# Side-chain swaps in a minibinder for a thiamine-binding domain protein

The target is a thiamine-binding protein domain-containing protein from Campylobacterales, and the sequence here may be just one domain of it. The site is an exposed beta strand with a helix alongside.

Target sequence: MSLSVLVEFAMFPTSPDGRDGAGVSGGVSKIIDMIDKSGVPYKLTPMGTVFECGSMKDALGVIEKAYECLDDCERVYSSLKFDIRKDKSNRLTSKIASVEKTLGREVKH

Starting binder, 66 residues: QNQLTYKFTFDNGGSRMIVIITIPPDDRDSVTITVTLDNDDDDDGDDFFEALQDIIELFYDYFFNN

Here is the predicted structure of the unmutated complex.
Amino acid sequence: MSLSVLVEFAMFPTSPDGRDGAGVSGGVSKIIDMIDKSGVPYKLTPMGTVFECGSMKDALGVIEKAYECLDDCERVYSSLKFDIRKDKSNRLTSKIASVEKTLGREVKH
Amino acid sequence: QNQLTYKFTFDNGGSRMIVIITIPPDDRDSVTITVTLDNDDDDDGDDFFEALQDIIELFYDYFFNN
């Protein structure tokens, strides 16, 4: 049995004491750099980041590392959404393709 | 439209976590989990993350290993 864990999240410091010179964007950039180096499939959006893992353990591992990127911040806000499907894969692309098939045309993404 | 919804709230005065698990009606093969965490930066964040993992593992065994 294969598993598709699609995660949409936003995570950022909410205190004014940002430890690097970039503040909120510096912390978010560390998280994106970590995700990129991890090799998981992902998309950056203006409101957050979407990534896909083959297990819940791996998905939670990525989230834990994201928190570690912000461990010098006084306060962190995060919003996480997990969409978990059995016997699916590559949903980062196939969910968009399914919408385009239903519409009969491409959409921006 | 008979989805099941479970809500867990953890609050220690400085940090708060809300976990909502939504399970579609009978024979659906998907689960949605929504988490909001407003976390103070001390070691209590690790405790909240462990609680999240425990909740997910409880539901994971119920839906994915049974």

The binder's third strand pairs with the target's strand, backbone to backbone, from Val76 to Ile84. The binder's helix rests against the target's Met56, Leu60, Ile63, Glu64 and Tyr67 and reaches its Leu3.

All the structures and binding effects here come from computer prediction, with no laboratory testing behind them. Each trial makes one or more swaps in the baseline, the best binder so far.

## Trial 1

Where does a variant with aspartate 41 to glutamate, leucine 52 to isoleucine and phenylalanine 64 to leucine land relative to the baseline?

Result: On par in predicted binding, so the baseline stays.

Glu41 keeps the loop's backbone hydrogen bond to the target's Glu74 and adds contact with Cys73, but sits near the like-charged Asp71. On the binder's helix, position 52 only grazes the target either way, and Leu64 keeps contact with the target's Leu3 while adding Lys86. These conservative swaps largely preserve the chemistry.

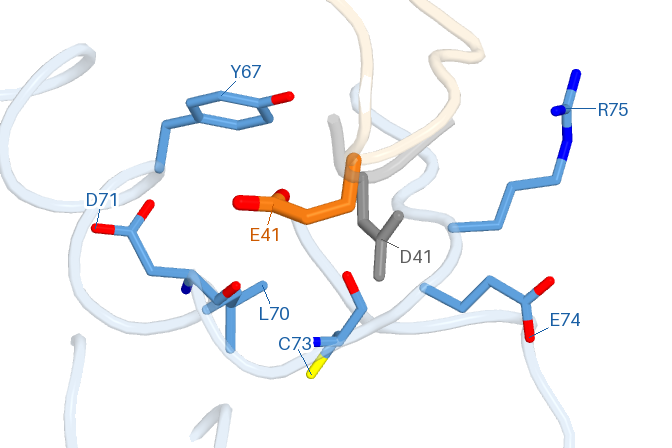
Aspartate 41 to glutamate near the target's Asp71, Cys73 and Glu74, with the old side chain gray, the new one orange and target residues blue. Here and below, any dashes link polar atoms that lie close in one sampled model; only those that persist from model to model count as bonds in the text.

## Trial 2

Is it worth swapping threonine 36 to arginine, aspartate 38 to asparagine and phenylalanine 63 to aspartate?

Result: Probably not; binding is predicted to fall sharply.

The variant cannot be placed reliably on the target. Asp38 makes a salt bridge with the target's Arg75, which neutral asparagine cannot, and Arg36 adds positive charge nearby. Asp63 replaces a hydrophobic helix residue that hydrogen-bonds to the target's Lys86 through backbone. Any of these could be responsible.

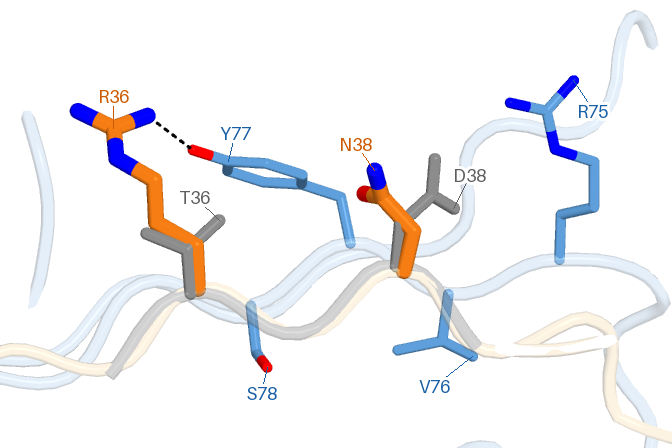
Aspartate 38 to asparagine and threonine 36 to arginine, beside the target's Arg75, Tyr77 and Ser78.

## Trial 3

True or false: swapping valine 31 to isoleucine, threonine 32 to isoleucine and phenylalanine 64 to leucine weakens binding.

Result: False; tighter binding is predicted, and this becomes the baseline.

Ile31 keeps its backbone pairing with the target's Ile84 and now packs against it too. Ile32 touches the target's Lys81, as threonine does, while Leu64 lets go of its Leu3. Extra hydrophobic contact along the strand may help, though this trial cannot separate the swaps.

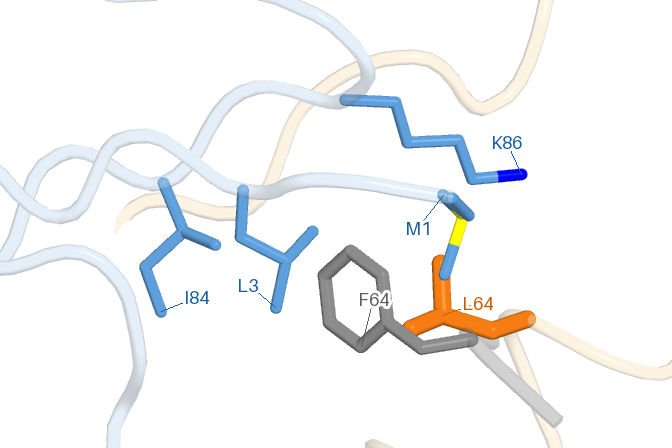
Phenylalanine 64 to leucine among the target's Met1, Leu3, Ile84 and Lys86.

## Trial 4

Where does the binder land with isoleucine 33 to lysine, leucine 37 to valine and leucine 64 to asparagine?

Result: Far below the baseline in predicted binding.

No dependable complex emerges. Ile33 lies against the target's Phe82, a greasy setting where lysine's charge would be costly to bury. The swaps also shorten Leu37, which touches the target's Tyr67, and make position 64 polar, so the blame may be shared.

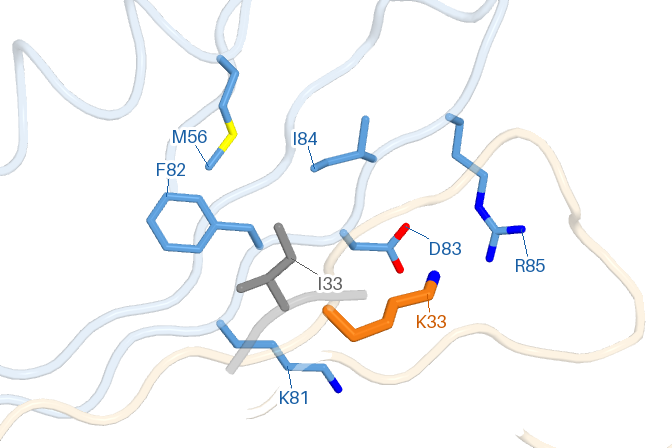
Isoleucine 33 to lysine, overlaid on the baseline's pose near the target's Met56, Phe82 and Ile84.

## Trial 5

Is asparagine 39 to valine worth making on its own?

Result: Probably, yes. A gain in binding is predicted, and Val39 joins the baseline.

Both residues make the same backbone pairing with the target's Val76, and the small shifts elsewhere do not explain the gain. Valine branches close to the backbone and favors strands much more than asparagine does, so it may steady this end of the binder's strand.

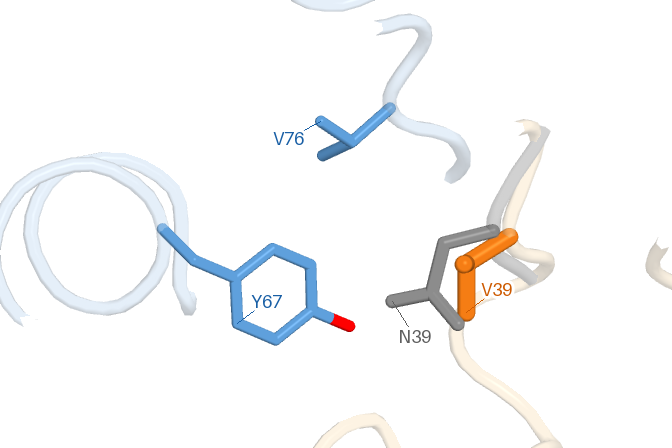
Asparagine 39 to valine beside the target's Tyr67 and Val76.

## Trial 6

True or false: returning leucine 64 to phenylalanine weakens binding.

Result: False; predicted binding is roughly equal, and Leu64 stays.

In the current baseline, Leu64 touches the target's Leu3. Phenylalanine adds the target's Met1, while the binder's Tyr60 loses contact with the target's Met56. Either hydrophobic side chain seems to serve, hinting that the gain in trial 3 comes from the strand swaps.

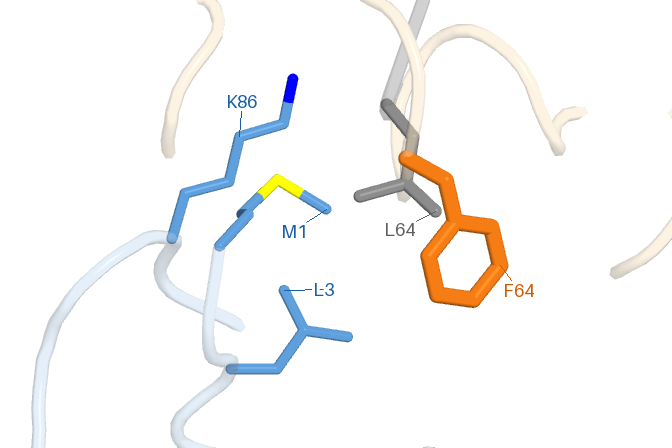
Leucine 64 to phenylalanine near the target's Met1, Leu3 and Lys86.

## Trial 7

Where does tyrosine 60 to isoleucine land relative to the baseline?

Result: Above it in predicted binding, making this the new baseline.

From the binder's helix, Tyr60 touches the target's Leu3 and Met56. Ile60 keeps both and also reaches Ile84, so a compact, nonpolar side chain seems to fit this hydrophobic patch better. Other contacts shift: Val39 gains the target's Tyr67, Leu64 gains a backbone hydrogen bond to its Lys86, and Ile31 stops packing against its Ile84.

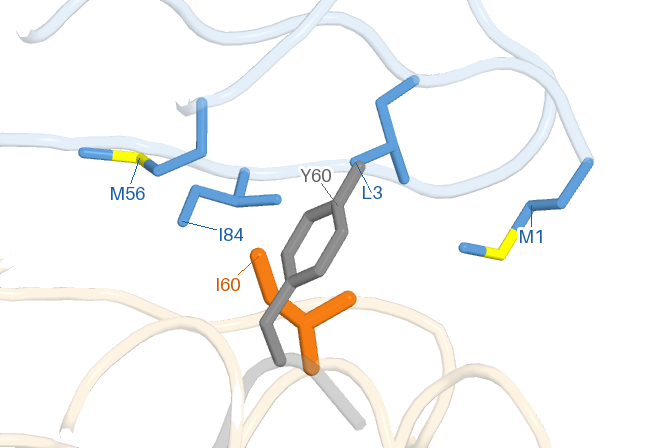
Tyrosine 60 to isoleucine among the target's Leu3, Met56 and Ile84.

## Trial 8

Is there anything to gain from aspartate 27 to glutamate, isoleucine 32 to asparagine and aspartate 41 to serine?

Result: Not for binding; little change is expected, and the baseline stands.

Glu27 loses a loop salt bridge to the target's Arg85, and Asn32 only brushes the target's Asp83, where isoleucine packs. Ser41 trades the target's Glu74 for a backbone hydrogen bond to its Tyr67. These contacts may be dispensable, or the changes may cancel.

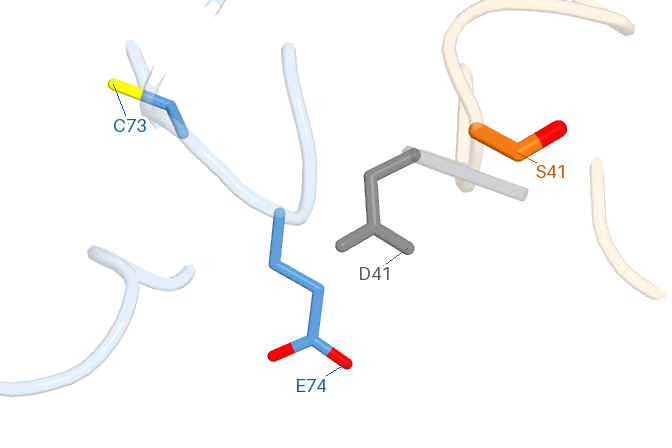
Aspartate 41 to serine near the target's Cys73 and Glu74.

## Trial 9

True or false: leucine 64 to aspartate makes the binder hold less tightly.

Result: True; weaker binding is predicted, so Leu64 remains.

Asp64 touches the target's Met1 but loses the backbone hydrogen bond to Lys86, and forms no salt bridge with that lysine. Since leucine and phenylalanine both serve here, a short, charged side chain probably suits the hydrophobic neighborhood poorly.

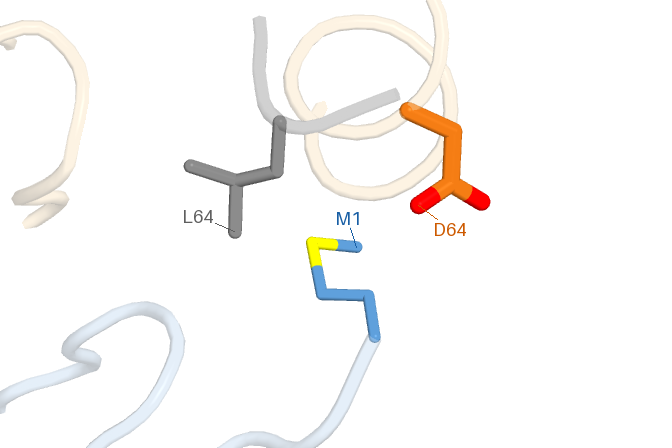
Leucine 64 to aspartate near the target's Met1, with the old binder overlaid on the new pose.

## Trial 10

Where do leucine 37 to serine, phenylalanine 49 to leucine and leucine 64 to methionine leave the binder?

Result: Level with the baseline in predicted binding, so none is kept.

Ser37 preserves the backbone pairing with the target's Ser78 and hydrogen-bonds to its Tyr67. Leu49 covers the same target helix residues as phenylalanine: Ile63, Glu64 and Tyr67. Met64 spreads over the target's Ile84, Arg85 and Lys86, while contacts fall away around binder positions 38 to 41. Gains and losses may balance.

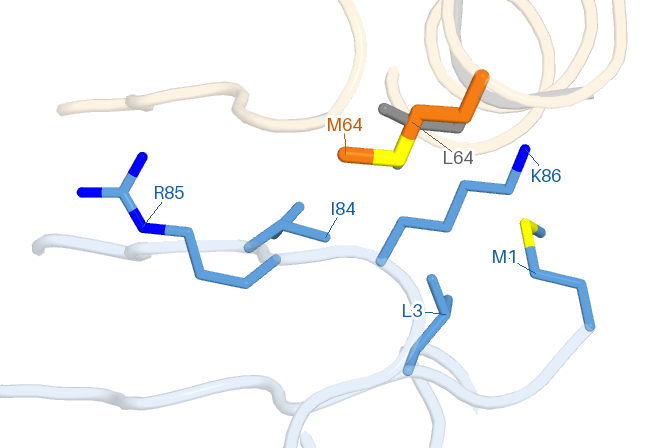
Leucine 64 to methionine beside the target's Ile84, Arg85 and Lys86.

## Trial 11

Are threonine 34 to serine, aspartate 40 to proline and glutamate 57 to arginine worth adopting?

Result: Probably not; binding is predicted to drop.

Proline removes the loop's salt bridge from Asp40 to the target's Arg75 and restricts the backbone. Positions 34 and 57 make little contact before or after, though Arg57 puts positive charge near the target's Lys57. The lost bridge is a plausible cause, but is not tested alone.

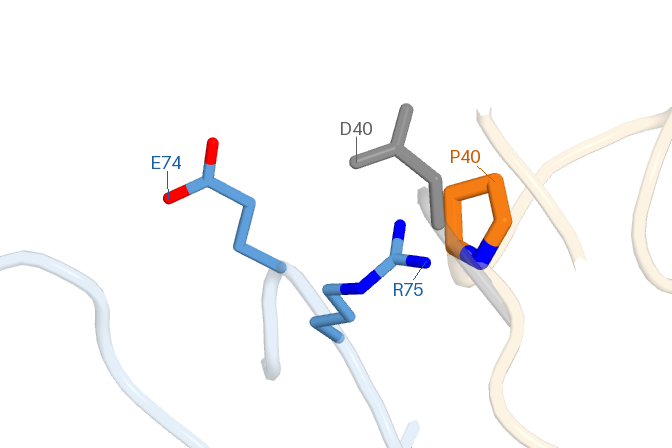
Aspartate 40 to proline next to the target's Glu74 and Arg75.

## Trial 12

True or false: isoleucine 32 to asparagine, by itself, weakens binding.

Result: False; computed binding is about the same, and Ile32 stays.

As in trial 8, packing against the target's Asp83 fades to a light touch. Strand side chains alternate direction, so position 32 points away from the hydrophobic face of positions 31, 33 and 35. That may explain its tolerance for a polar residue.

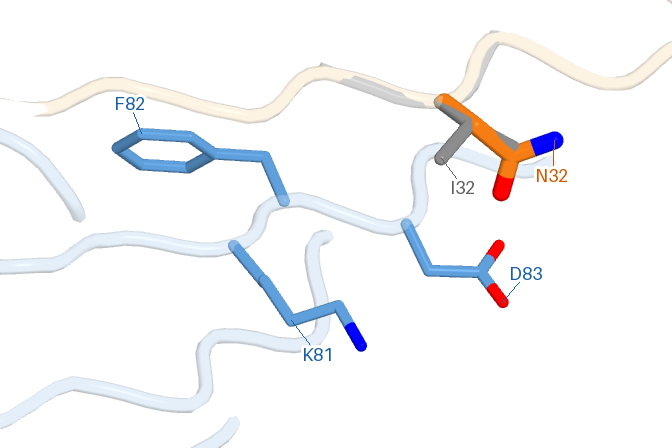
Isoleucine 32 to asparagine opposite the target's Lys81, Phe82 and Asp83.

## Trial 13

Where does a variant with serine 30 to valine, isoleucine 32 to valine and isoleucine 33 to methionine land?

Result: Far below the baseline in predicted binding.

Val30 still touches the target's Arg85, Val32 loosens from its Asp83, and Met33 still pairs with and packs against its Phe82. The binder's Ile60, however, loses the target's Leu3 and Ile84. Long, unbranched methionine may disturb the packing between strand and helix, though the contacts do not fully explain so large a drop.

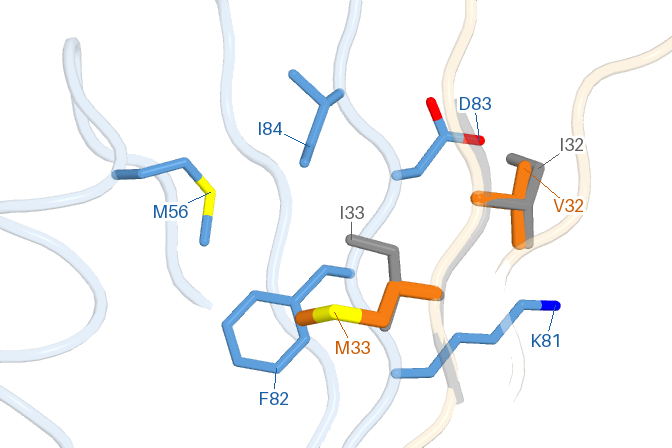
Isoleucine 33 to methionine and isoleucine 32 to valine, near the target's Met56, Phe82, Asp83 and Ile84.

## Trial 14

Is glutamine 53 to isoleucine worth it?

Result: Not for binding; no real change is expected, so Gln53 stays.

Either side chain reaches from the binder's helix to the target's Leu60. The binder's strand gains some packing, while its Asp41 and Ile60 lose some. Extra hydrophobicity seems to buy little here, perhaps because the target's charged Lys57 and Glu64 flank the spot.

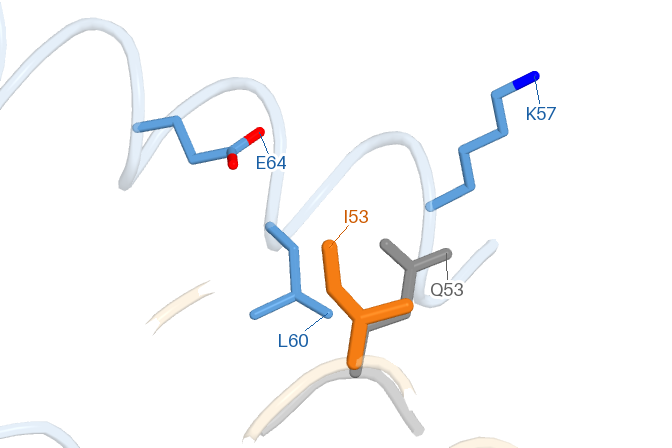
Glutamine 53 to isoleucine near the target's Lys57, Leu60 and Glu64.

## Trial 15

True or false: isoleucine 31 to lysine, isoleucine 32 to tryptophan and valine 35 to leucine together weaken binding.

Result: True; predicted binding is much weaker.

The prediction settles on no trustworthy arrangement. All three swaps remove strand-favoring branched residues. Lys31 brings charge toward the target's Ile84, Trp32 adds bulk by its Asp83, and Leu35 may crowd the space Val35 fills against its Leu80 and Phe82. Their separate effects are unknown.

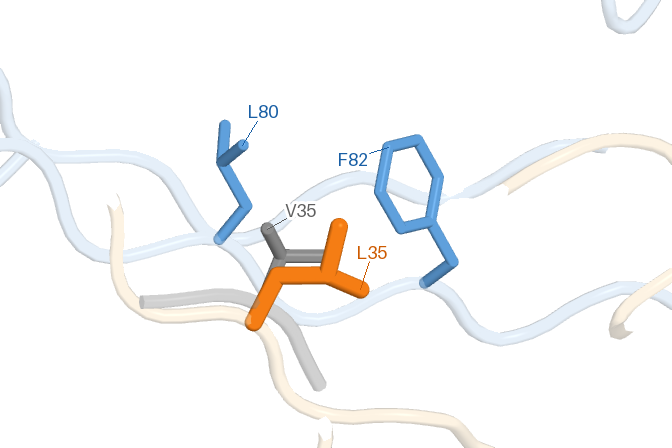
Valine 35 to leucine against the target's Leu80 and Phe82.

## Trial 16

Where does the binder land with isoleucine 31 to glutamate, valine 35 to lysine and aspartate 38 to glutamine?

Result: Far below the baseline in predicted binding.

Again, the binder has no reliable placement. Glu31 and Lys35 put charges on the strand face that meets the target's Ile84, Phe82 and Leu80, and Gln38 gives up the charge that pairs with its Arg75. Each could contribute.

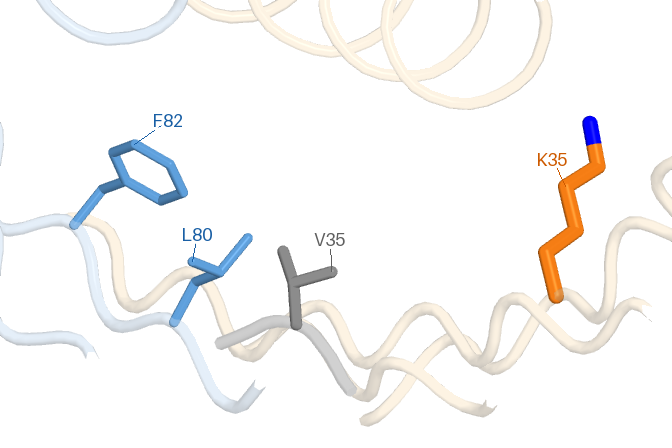
Valine 35 to lysine, overlaid on the baseline's pose by the target's Leu80 and Phe82.

## Trial 17

Is it worth swapping serine 30 to leucine, isoleucine 33 to valine and glycine 45 to alanine?

Result: Probably, yes. Binding is predicted to improve, and all three enter the baseline.

Leu30 keeps contact with the target's Arg85, and Val33 keeps its pairing and packing with Phe82. Ala45 packs against the target's Tyr67, which glycine only grazes, and may also steady the binder's helix. The binder's Asp42 gains a hydrogen bond to that tyrosine, while its Asp41 releases the target's Glu74. No swap can be credited alone.

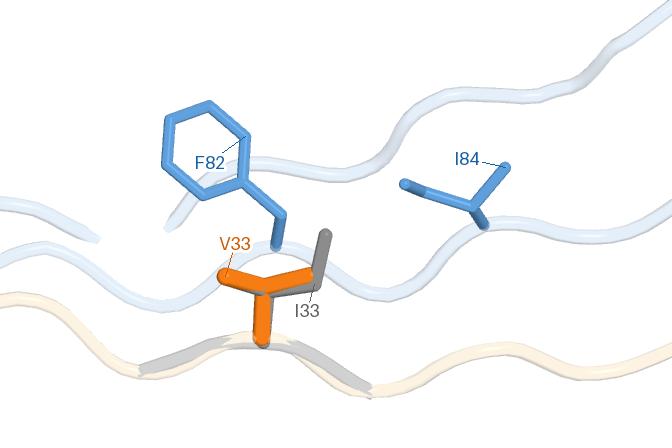
Isoleucine 33 to valine beside the target's Phe82 and Ile84.

## What this target wants from a binder

The best design combines the swaps from trials 3, 5, 7 and 17. It is predicted to bind far better than the start, with a confidently modelled interface.

Final binder: QNQLTYKFTFDNGGSRMIVIITIPPDDRDLIIVTVTLDVDDDDDADDFFEALQDIIELFIDYFLNN

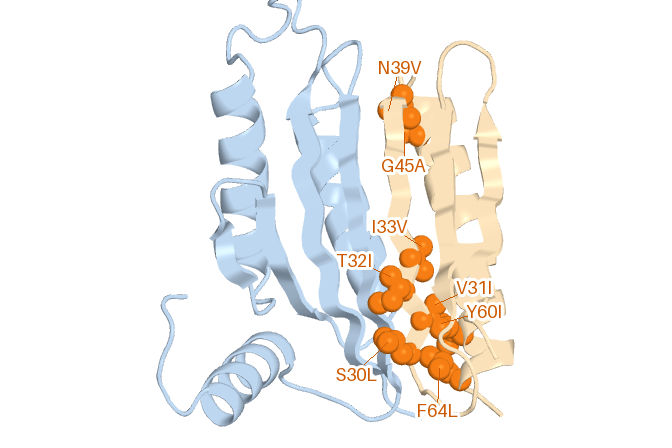
The final complex, with the target pale blue, the binder pale orange and side chains that differ from the start as orange spheres.

The predictions favor a binder strand paired with the target from Val76 to Ile84, carrying valine or isoleucine at binder positions 31, 33, 35 and 39. They also favor keeping the binder's Asp38 and Asp40 by the target's Arg75, although neither is tested alone.

On the binder's helix, they favor isoleucine over tyrosine at 60, against the target's Leu3, Met56 and Ile84. Hydrophobic residues suit 49 and 64, and alanine at 45 sits well against the target's Tyr67. Binder positions 32, 37, 41 and 53 appear more forgiving.

The predictions disfavor aspartate at binder position 64. With less certainty, because the swaps come in groups, they also disfavor methionine at 33, proline at 40, and charges at 31, 33 or 35, where the binder's strand meets the target's hydrophobic side chains.